# Reading a nanobody's contacts with a SWIM zinc finger protein, mutation by mutation

The target is a SWIM zinc finger family protein from Labilithrix, shown here as what may be a single domain.

Target sequence: MASPFAHVLHQAMIAKLARGPALARGRAYAAERRVMSMARKETQIVAVVRGTSFYAVSLWVGDDGLGYVCSCPCGAEGDFCKHCVAVAVTWVEAHPPNPPK

Starting nanobody, numbered sequentially along the chain: QVQLQESGGGLVQPGGSLRLSCAASGRIFSTDNMSWFRQAPGKEREFVAVAPRGFGITFYADSVQGRFTVSRDDAKNTVYLQMNSLKPEDTAVYYCAIRRPSRDGRPYRYWGQGTQVTVSS

Folding the sequences together gives this model.
Amino acid sequence: MASPFAHVLHQAMIAKLARGPALARGRAYAAERRVMSMARKETQIVAVVRGTSFYAVSLWVGDDGLGYVCSCPCGAEGDFCKHCVAVAVTWVEAHPPNPPK
Amino acid sequence: QVQLQESGGGLVQPGGSLRLSCAASGRIFSTDNMSWFRQAPGKEREFVAVAPRGFGITFYADSVQGRFTVSRDDAKNTVYLQMNSLKPEDTAVYYCAIRRPSRDGRPYRYWGQGTQVTVSS
């Protein structure tokens, strides 16, 4: 069964939300296994990512897109930071691909 | 359009408490992030706290961790900041902000007018 995230959380959306070096850095973080924990609670993902410190990330399904937040400085300012990318990539790689276009 | 109005600021003695409110008018999207920032005289604006979504994680700046508590009332489109054990260095204008994701990946940012908090004996 497709997850409730499939509509709003896929590789194309991750690439669209990430700016500057965040996409490449976040993908590296995922490959380096820096997503220390990740759990789904209904339509929300909560995770902890190891960077310079431990950062909390939450992604959630909204009416018309992906909601996101991270406790790092860039995330606190509202960015879809490398930690958000790391969590999102880890989730998408662990779940069925989106339907073909 | 969304408009933000902060309230609850004032003068308080060190060790005192205040509760700030931020009421949003207009449509609030489920993907919006609501947060508090502050700006002291002569300093850059700094992050204070972000209100959680549902079971989400609440984040605080290190300087306020353990003293400030943020909450939301989604039915009233209102976010609150409970400030306890206030110190003179908490003196600032406090701003409510919304970050709204957009279809092209560049989020919109909406700011309130701010409310003054002064901590002085």

Every structure and every binding effect described here is a computer's prediction, not a laboratory measurement.

## Trial 1: F29Y

Q: Take F29Y, in the binder's CDR1. Keep or toss, binding-wise?

A: Either; predicted binding is unaffected, and the running best stays as it is. Phe29 has no lasting contact with the target, and Tyr29 only grazes the target's Asp64. Elsewhere, the backbone hydrogen bond from the binder's Asp104 to the target's Arg19 disappears. A likely reason for the flat result is that a hydroxyl added at the edge of the interface has little to work with.

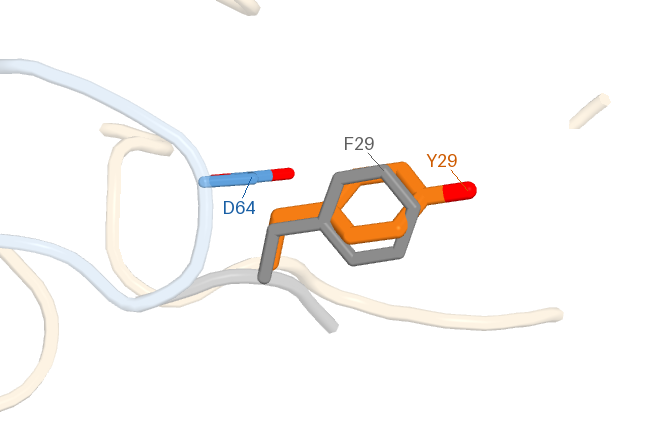
Close-up of F29Y, with the old side chain gray, the new one orange and the target's Asp64 blue. In every panel, a dashed line is a polar contact in that particular model; some don't hold up in repeat predictions, and the text doesn't count them.

## Trial 2: N33S, R103Q, R109G

Q: Now three mutations together: N33S in CDR1, with R103Q and R109G in CDR3. Explain whether this variant gains or loses affinity for the target compared with the running best.

A: It loses affinity, by a large predicted margin, and is not carried forward. Before the change, the side chain of Asn33 hydrogen-bonds to the backbone of the target's Tyr68, that of Arg109 does the same with Glu77, and Arg103 just brushes Lys16. The variant's placement on the target is too uncertain to read new contacts. Glycine has no side chain with which to replace Arg109's bond, which may contribute, but the trial can't divide the blame among the three.

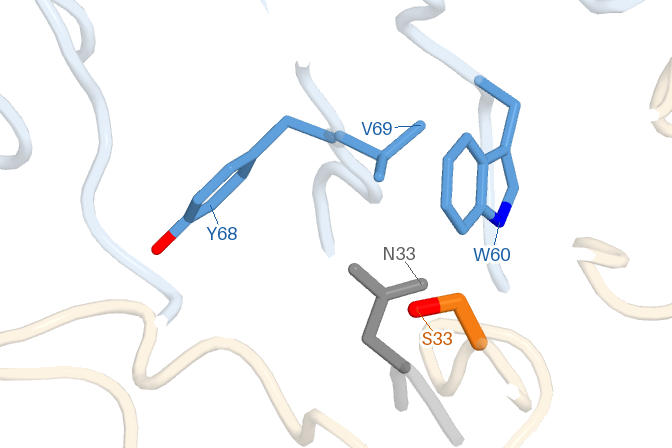
Close-up of N33S, with the target's Trp60, Tyr68 and Val69 drawn.

## Trial 3: R103S

Q: Here is one CDR3 position on its own. Should R103S be avoided?

A: No, it boosts predicted binding, and Ser103 joins the running best. Yet the contacts hardly move: Arg103 touches the target's Lys16 only lightly, and so does Ser103. It is tempting to credit the removal of one positive charge from beside another, but nothing in the contacts confirms that. The improvement is best left unexplained.

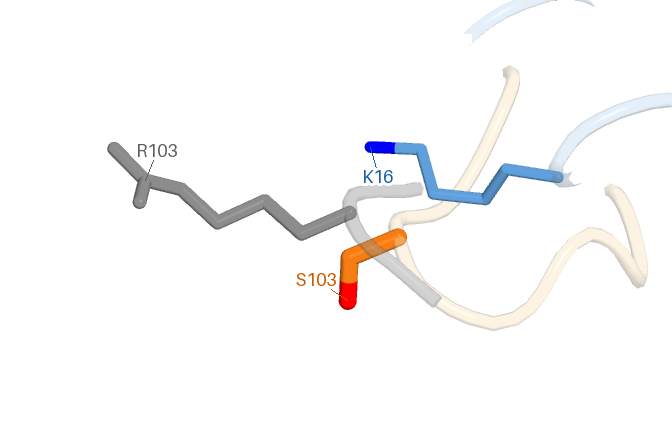
Close-up of R103S beside the target's Lys16.

## Trial 4: R99F, R106E

Q: Two more CDR3 arginines change, through R99F and R106E. Would it be possible for you to tell me how binding shifts, if at all?

A: It shifts downward in the prediction, plainly, so both arginines stay. Arg99 hydrogen-bonds through its side chain to the backbone of the target's Tyr68 and lies against Tyr68 and Gly78. Phe99 rests on Ala76, Glu77 and Gly78 instead, without the hydrogen bond, which a phenylalanine side chain cannot make. That loss is a reasonable suspect.

Meanwhile Arg106, a like charge close to the target's Arg19, becomes Glu106, which forms a salt bridge with it. The binder's Arg109 also gains a salt bridge, to Asp79, while Arg53 leaves Trp60. New charge pairs, then, don't guarantee a better prediction. The two mutations were not separated.

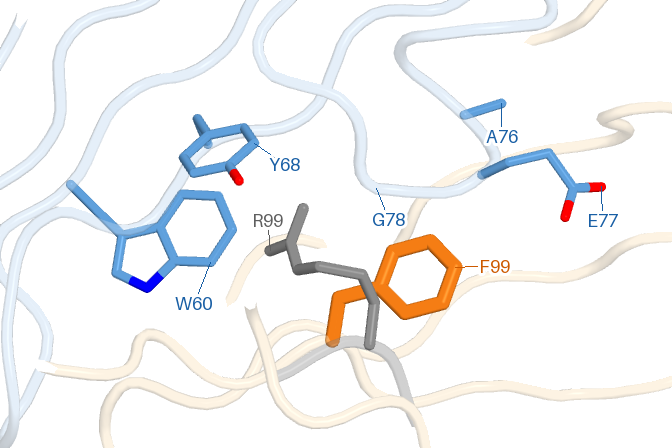
Close-up of R99F, with the target's Trp60, Tyr68, Ala76, Glu77 and Gly78 drawn.

## Trial 5: F59K

Q: Move to Phe59, in CDR2. With F59K, keep or toss, binding-wise?

A: Toss; predicted binding worsens greatly. Phe59 nestles against the target's Val69, Cys70 and Ser71. With Lys59 the modelled complex is no longer dependable, so no replacement contacts can be described. Because this mutation was made alone, the loss belongs to it. The probable chemistry is simple: a charged side chain is a poor substitute for an aromatic one on a largely greasy patch.

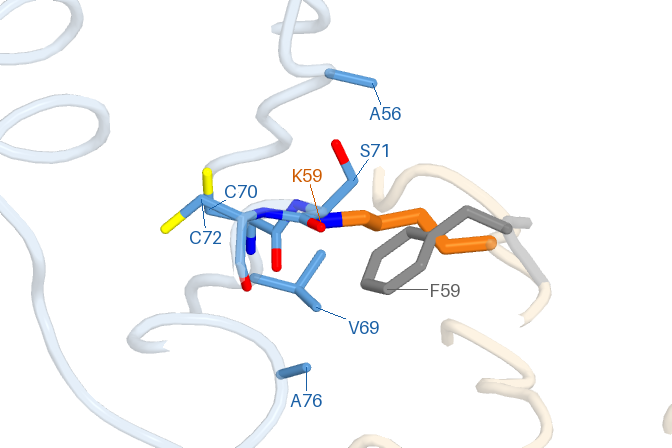
Close-up of F59K, the variant laid onto the earlier design's pose, with the target's Ala56, Val69, Cys70, Ser71, Cys72 and Ala76 drawn.

## Trial 6: I57L, Y108I

Q: Consider I57L in CDR2 joined by Y108I in CDR3. Explain whether the variant gains or loses affinity compared with the running best.

A: Neither; predicted affinity is conserved, and the running best stands. Ile57 sits against the target's Ala56, Val57, Ser58 and Val69, whereas Leu57 touches Val46 and Ser58. Residue 108 has no lasting contact in either form. Around them, Asn33 gains a side-chain hydrogen bond to the backbone of Tyr68, while Arg53 loses its backbone hydrogen bond to Gln44. Leucine matches isoleucine in size and greasiness, which probably explains the tolerance.

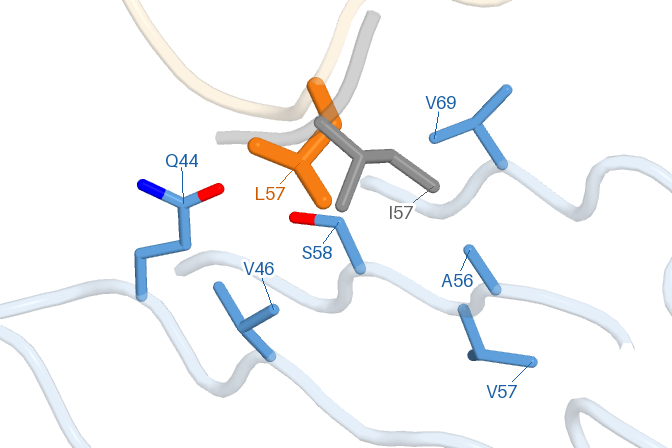
Close-up of I57L, with the target's Gln44, Val46, Ala56, Val57, Ser58 and Val69 drawn.

## Trial 7: R99P, R106K

Q: Back to the two CDR3 arginines, this time with R99P and R106K. Should this pair be avoided?

A: Yes, predicted binding drops, and by a lot. Arg99 starts with its side-chain hydrogen bond to the backbone of the target's Tyr68, and Arg106 lies along Arg19. The variant has no trustworthy modelled placement, so its contacts can't be compared. Proline, like phenylalanine before it, cannot supply Arg99's side-chain hydrogen bond, while lysine at least keeps the charge at 106. That points towards position 99 without proving it.

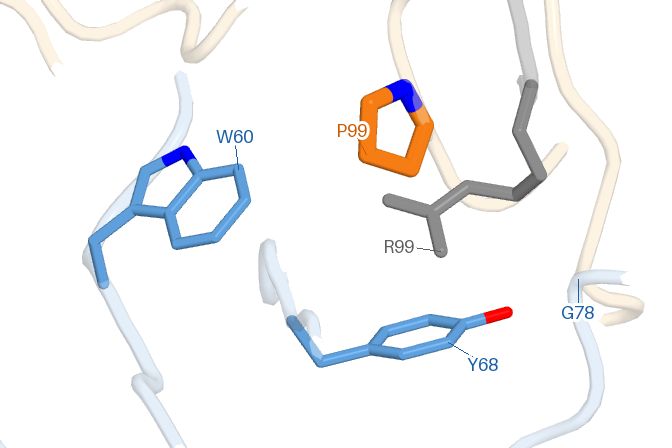
Close-up of R99P, with the target's Trp60, Tyr68 and Gly78 drawn.

## Trial 8: G54F, F55G, R106K

Q: In CDR2, G54F and F55G swap a glycine and a phenylalanine, and R106K returns in CDR3. Would it be possible for you to tell me how binding shifts, if at all?

A: It doesn't shift, according to the prediction, and none of the three is kept. Phe55 gives up its contact with the target's Lys41 and Glu42, but Gly55 forms a backbone hydrogen bond to Gln44, and Phe54 forms one to Trp60. Arg53 loses its own backbone bond to Gln44. One set of contacts seems to stand in for another. Lys106 still rests against Arg19, so R106K is tolerated in this company, which deepens the suspicion about R99P in the previous trial.

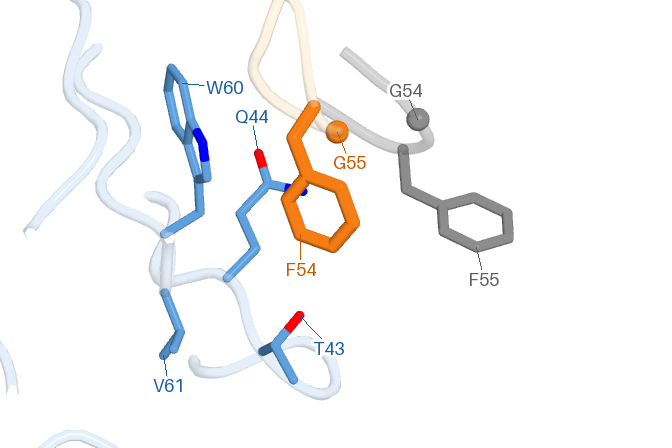
Close-up of G54F and F55G, the old binder laid onto the new pose, with the target's Thr43, Gln44, Trp60 and Val61 drawn.

## Trial 9: F29Y, P101V

Q: F29Y comes back, now with P101V in CDR3. Keep or toss, binding-wise?

A: Keep; predicted binding improves, and both mutations enter the running best. Tyr29 has no lasting contact, and Val101 lies against the target's Tyr68 just as Pro101 did. The new contacts arise elsewhere: Ile57 reaches Val46, Arg99 adds a side-chain hydrogen bond to the backbone of Gly78, and Ser103 makes a backbone hydrogen bond to Lys16. Since F29Y alone was neutral on the earlier design, P101V is the likelier contributor, though it was never tested by itself.

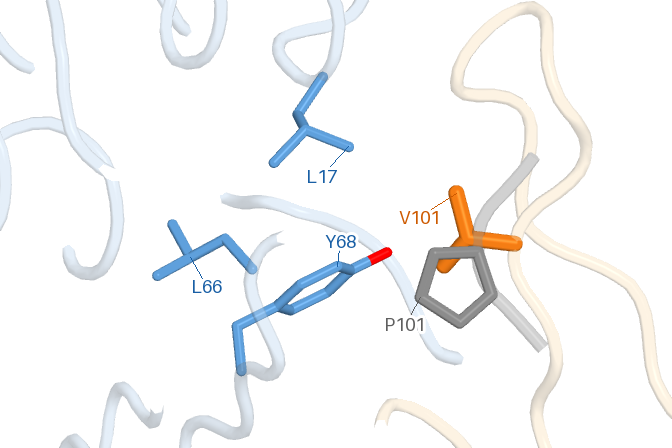
Close-up of P101V, with the target's Leu17, Leu66 and Tyr68 drawn.

## Trial 10: R53W, I57L, R109H

Q: Three mutations again: R53W and I57L in CDR2, R109H in CDR3. Explain whether the variant gains or loses affinity compared with the running best.

A: Neither; predicted affinity is conserved, and nothing is carried forward. Arg53 lies against the target's Trp60, but Trp53 finds no lasting contact. Leu57 keeps only Ser58 of the four residues Ile57 touched. His109 still makes a side-chain hydrogen bond to the target's backbone, at Glu77 rather than Ala76. Arg99 loses its bond to Tyr68, while Thr31 gains one to Asp64. These gains may offset the losses, but the contacts don't settle it.

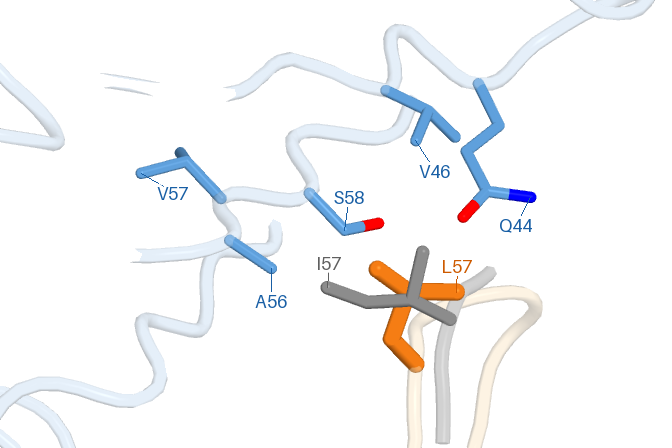
Close-up of I57L, made alongside R53W and R109H, with the target's Gln44, Val46, Ala56, Val57 and Ser58 drawn.

## Trial 11: R53W, I57L

Q: Now the same CDR2 pair, R53W and I57L, with Arg109 left in place. Should it be avoided?

A: Not necessarily; it's neutral in the prediction, and the running best is unchanged. Trp53 again lacks a steady partner, and Leu57 touches the target's Val46 and Ser58. Thr31 once more picks up Asp64, while Gly56 loses its backbone hydrogen bond to Gln44. Set beside the previous trial, this suggests that histidine at 109 neither helps nor hurts noticeably in this setting.

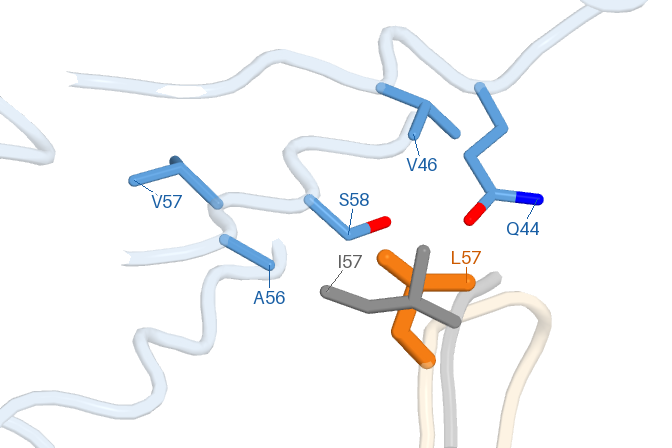
Close-up of I57L, made alongside R53W, with the target's Gln44, Val46, Ala56, Val57 and Ser58 drawn.

## Trial 12: N33L, F55Y, G56H

Q: N33L in CDR1 meets F55Y and G56H in CDR2. Would it be possible for you to tell me how binding shifts, if at all?

A: It shifts upward in the prediction, plainly, and all three mutations join the running best. Asn33 leans on the target's Trp60, whereas Leu33 meets Val69, greasy against greasy. Phe55 touches Glu42, whereas Tyr55 sits against Gln44 and bonds to it through its backbone. Gly56 gives up its own backbone bond to Gln44, but His56 now lies against Trp60, a plausible match of aromatic rings. Arg45 and Arg109 also gain salt bridges to Glu77. The credit is shared, as no mutation was tested alone.

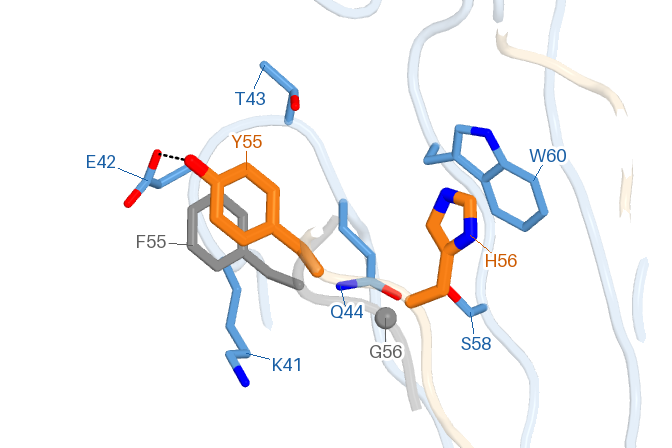
Close-up of F55Y and G56H, with the target's Lys41, Glu42, Thr43, Gln44, Ser58 and Trp60 drawn.

## Trial 13: S103R

Q: S103R puts the original arginine back in CDR3. Keep or toss, binding-wise?

A: Either; predicted binding is unaffected, and Ser103 stays. Both residues make a backbone hydrogen bond to the target's Lys16, a bond that need not depend on the side chain. This also argues against charge repulsion as the explanation for the earlier gain from R103S, at least in the present design.

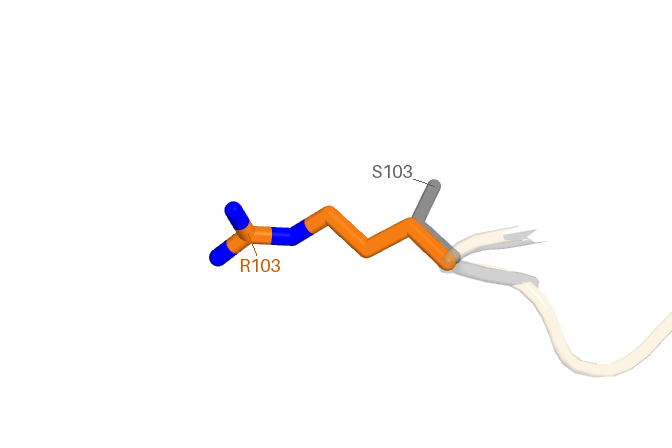
Close-up of S103R, with no target residue close enough to be drawn.

## Trial 14: H56K, I57L, V101F

Q: Next, H56K and I57L in CDR2 with V101F in CDR3. Explain whether the variant gains or loses affinity compared with the running best.

A: It loses affinity, by a large predicted margin, and is dropped. His56 lies against the target's Trp60, but Lys56 has no lasting contact. Leu57 loses Ile57's backbone hydrogen bond to Gln44 and its touch on Val46, Ala56 and Val57. Phe101 still meets Tyr68. Arg45's salt bridge and Ser103's backbone bond vanish too. I57L was tolerated in three earlier combinations, so suspicion falls more on H56K, V101F or the mixture. Losing the aromatic ring beside Trp60 is one possible cause.

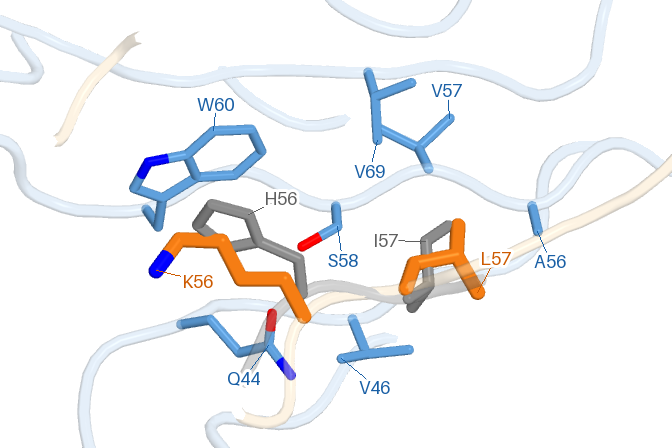
Close-up of H56K and I57L, with the target's Gln44, Val46, Ala56, Val57, Ser58, Trp60 and Val69 drawn.

## Trial 15: D104E

Q: D104E lengthens an acidic side chain in CDR3. Should it be avoided?

A: Not necessarily; it's neutral in the prediction, and Asp104 remains. Asp104 makes a backbone hydrogen bond to the target's Arg19. Glu104 merely skims Lys16 and Arg19, but neighboring Gly105 takes up a backbone bond to Arg19. With the negative charge kept and that bond replaced, an even result is unsurprising.

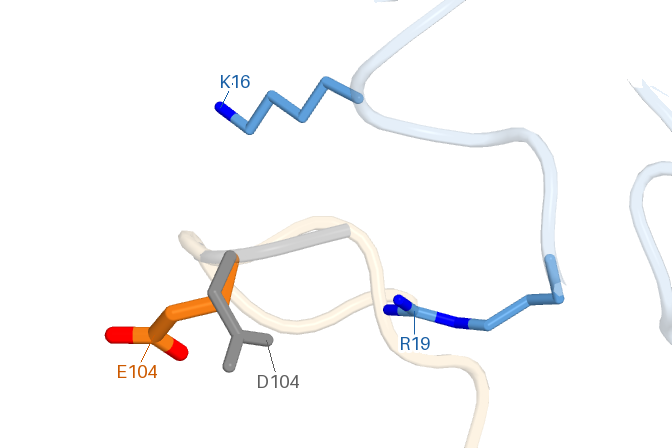
Close-up of D104E, with the target's Lys16 and Arg19 drawn.

## Trial 16: S103G

Q: S103G removes the side chain at 103 altogether. Would it be possible for you to tell me how binding shifts, if at all?

A: It doesn't shift, according to the prediction, and the running best holds. Gly103 keeps the backbone hydrogen bond to the target's Lys16. Tyr55 loses its contact with Gln44, and Arg109 some of its contact with Glu77, without visible cost. Serine, arginine and glycine all keep the bond here, so the side chain seems to matter little.

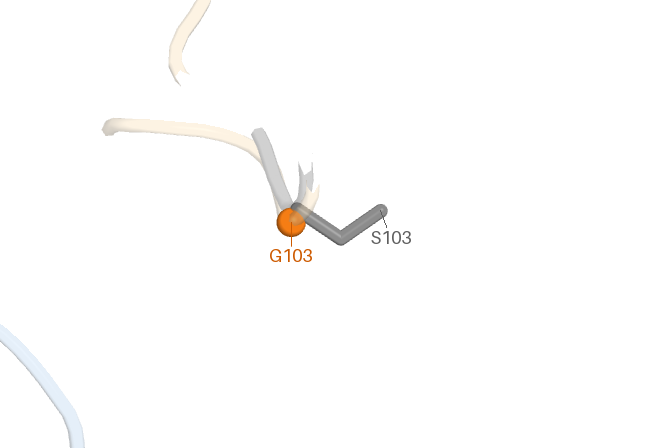
Close-up of S103G, with no target residue close enough to be drawn.

## Trial 17: S30V, H56Q, R109H

Q: One mutation in each loop: S30V in CDR1, H56Q in CDR2, R109H in CDR3. Keep or toss, binding-wise?

A: Either; predicted binding is unaffected, and none is adopted. Val30 keeps Ser30's backbone hydrogen bond to the target's Trp60 but swaps the side-chain bond to Asp63's backbone for contact with Gly62. Gln56 still rests on Trp60 and adds a backbone bond to Gln44. His109 keeps the side-chain bond to Glu77's backbone but loses the salt bridge, as does Arg45. The contacts that remain are probably enough.

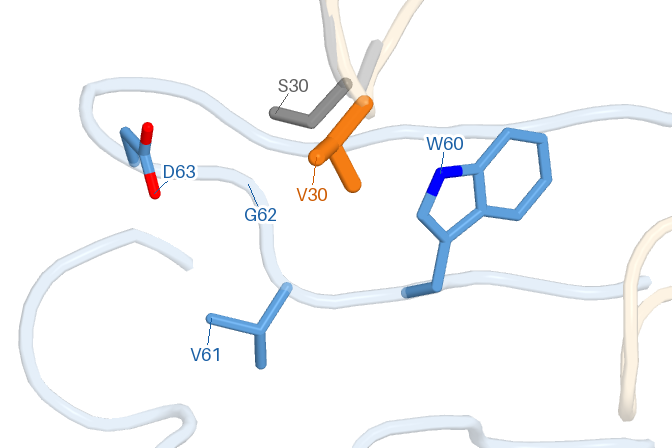
Close-up of S30V, with the target's Trp60, Val61, Gly62 and Asp63 drawn.

## The overall best

The best design carries F29Y, N33L, F55Y, G56H, P101V and R103S, and is predicted to bind far better than the starting nanobody.

Final binder sequence: QVQLQESGGGLVQPGGSLRLSCAASGRIYSTDLMSWFRQAPGKEREFVAVAPRGYHITFYADSVQGRFTVSRDDAKNTVYLQMNSLKPEDTAVYYCAIRRVSSDGRPYRYWGQGTQVTVSS

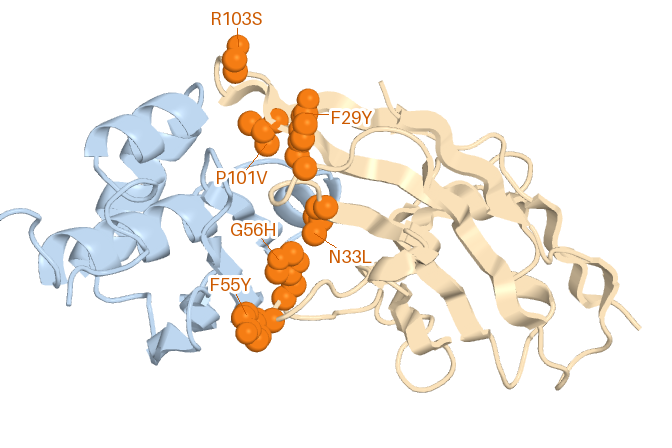
The whole final complex, with the target pale blue, the binder pale orange and the side chains that differ from the start shown as orange spheres.

## What this target wants from a binder

The predictions favor a greasy center. Position 59 wants an aromatic side chain against the target's Val69, Cys70 and Ser71, and lysine there is the clearest thing to avoid. Position 57 accepts isoleucine or leucine, though leucine was always tested in company. Leucine at 33, facing Val69, arrived with a gain it shares with Tyr55 and His56.

Around that center, polar contacts matter. Arginine at 99 is favored for its side-chain bonds to the target's backbone at Tyr68 and Gly78. Phenylalanine and proline both fared worse there, each alongside a change at 106. Position 109 does well with arginine or histidine, which can reach the backbone of Glu77, while glycine appeared only in a failed trio.

Beside Trp60, position 56 suits histidine or glutamine, and lysine is a doubtful choice. At 101, proline and valine both meet Tyr68, with valine part of a gain and phenylalanine part of a failure. Position 103 is forgiving once its backbone bond to Lys16 is in place, and the early benefit of serine there remains unexplained. Finally, a new salt bridge is no promise of improvement: pairing Glu106 with Arg19 did not rescue the variant that lost Arg99.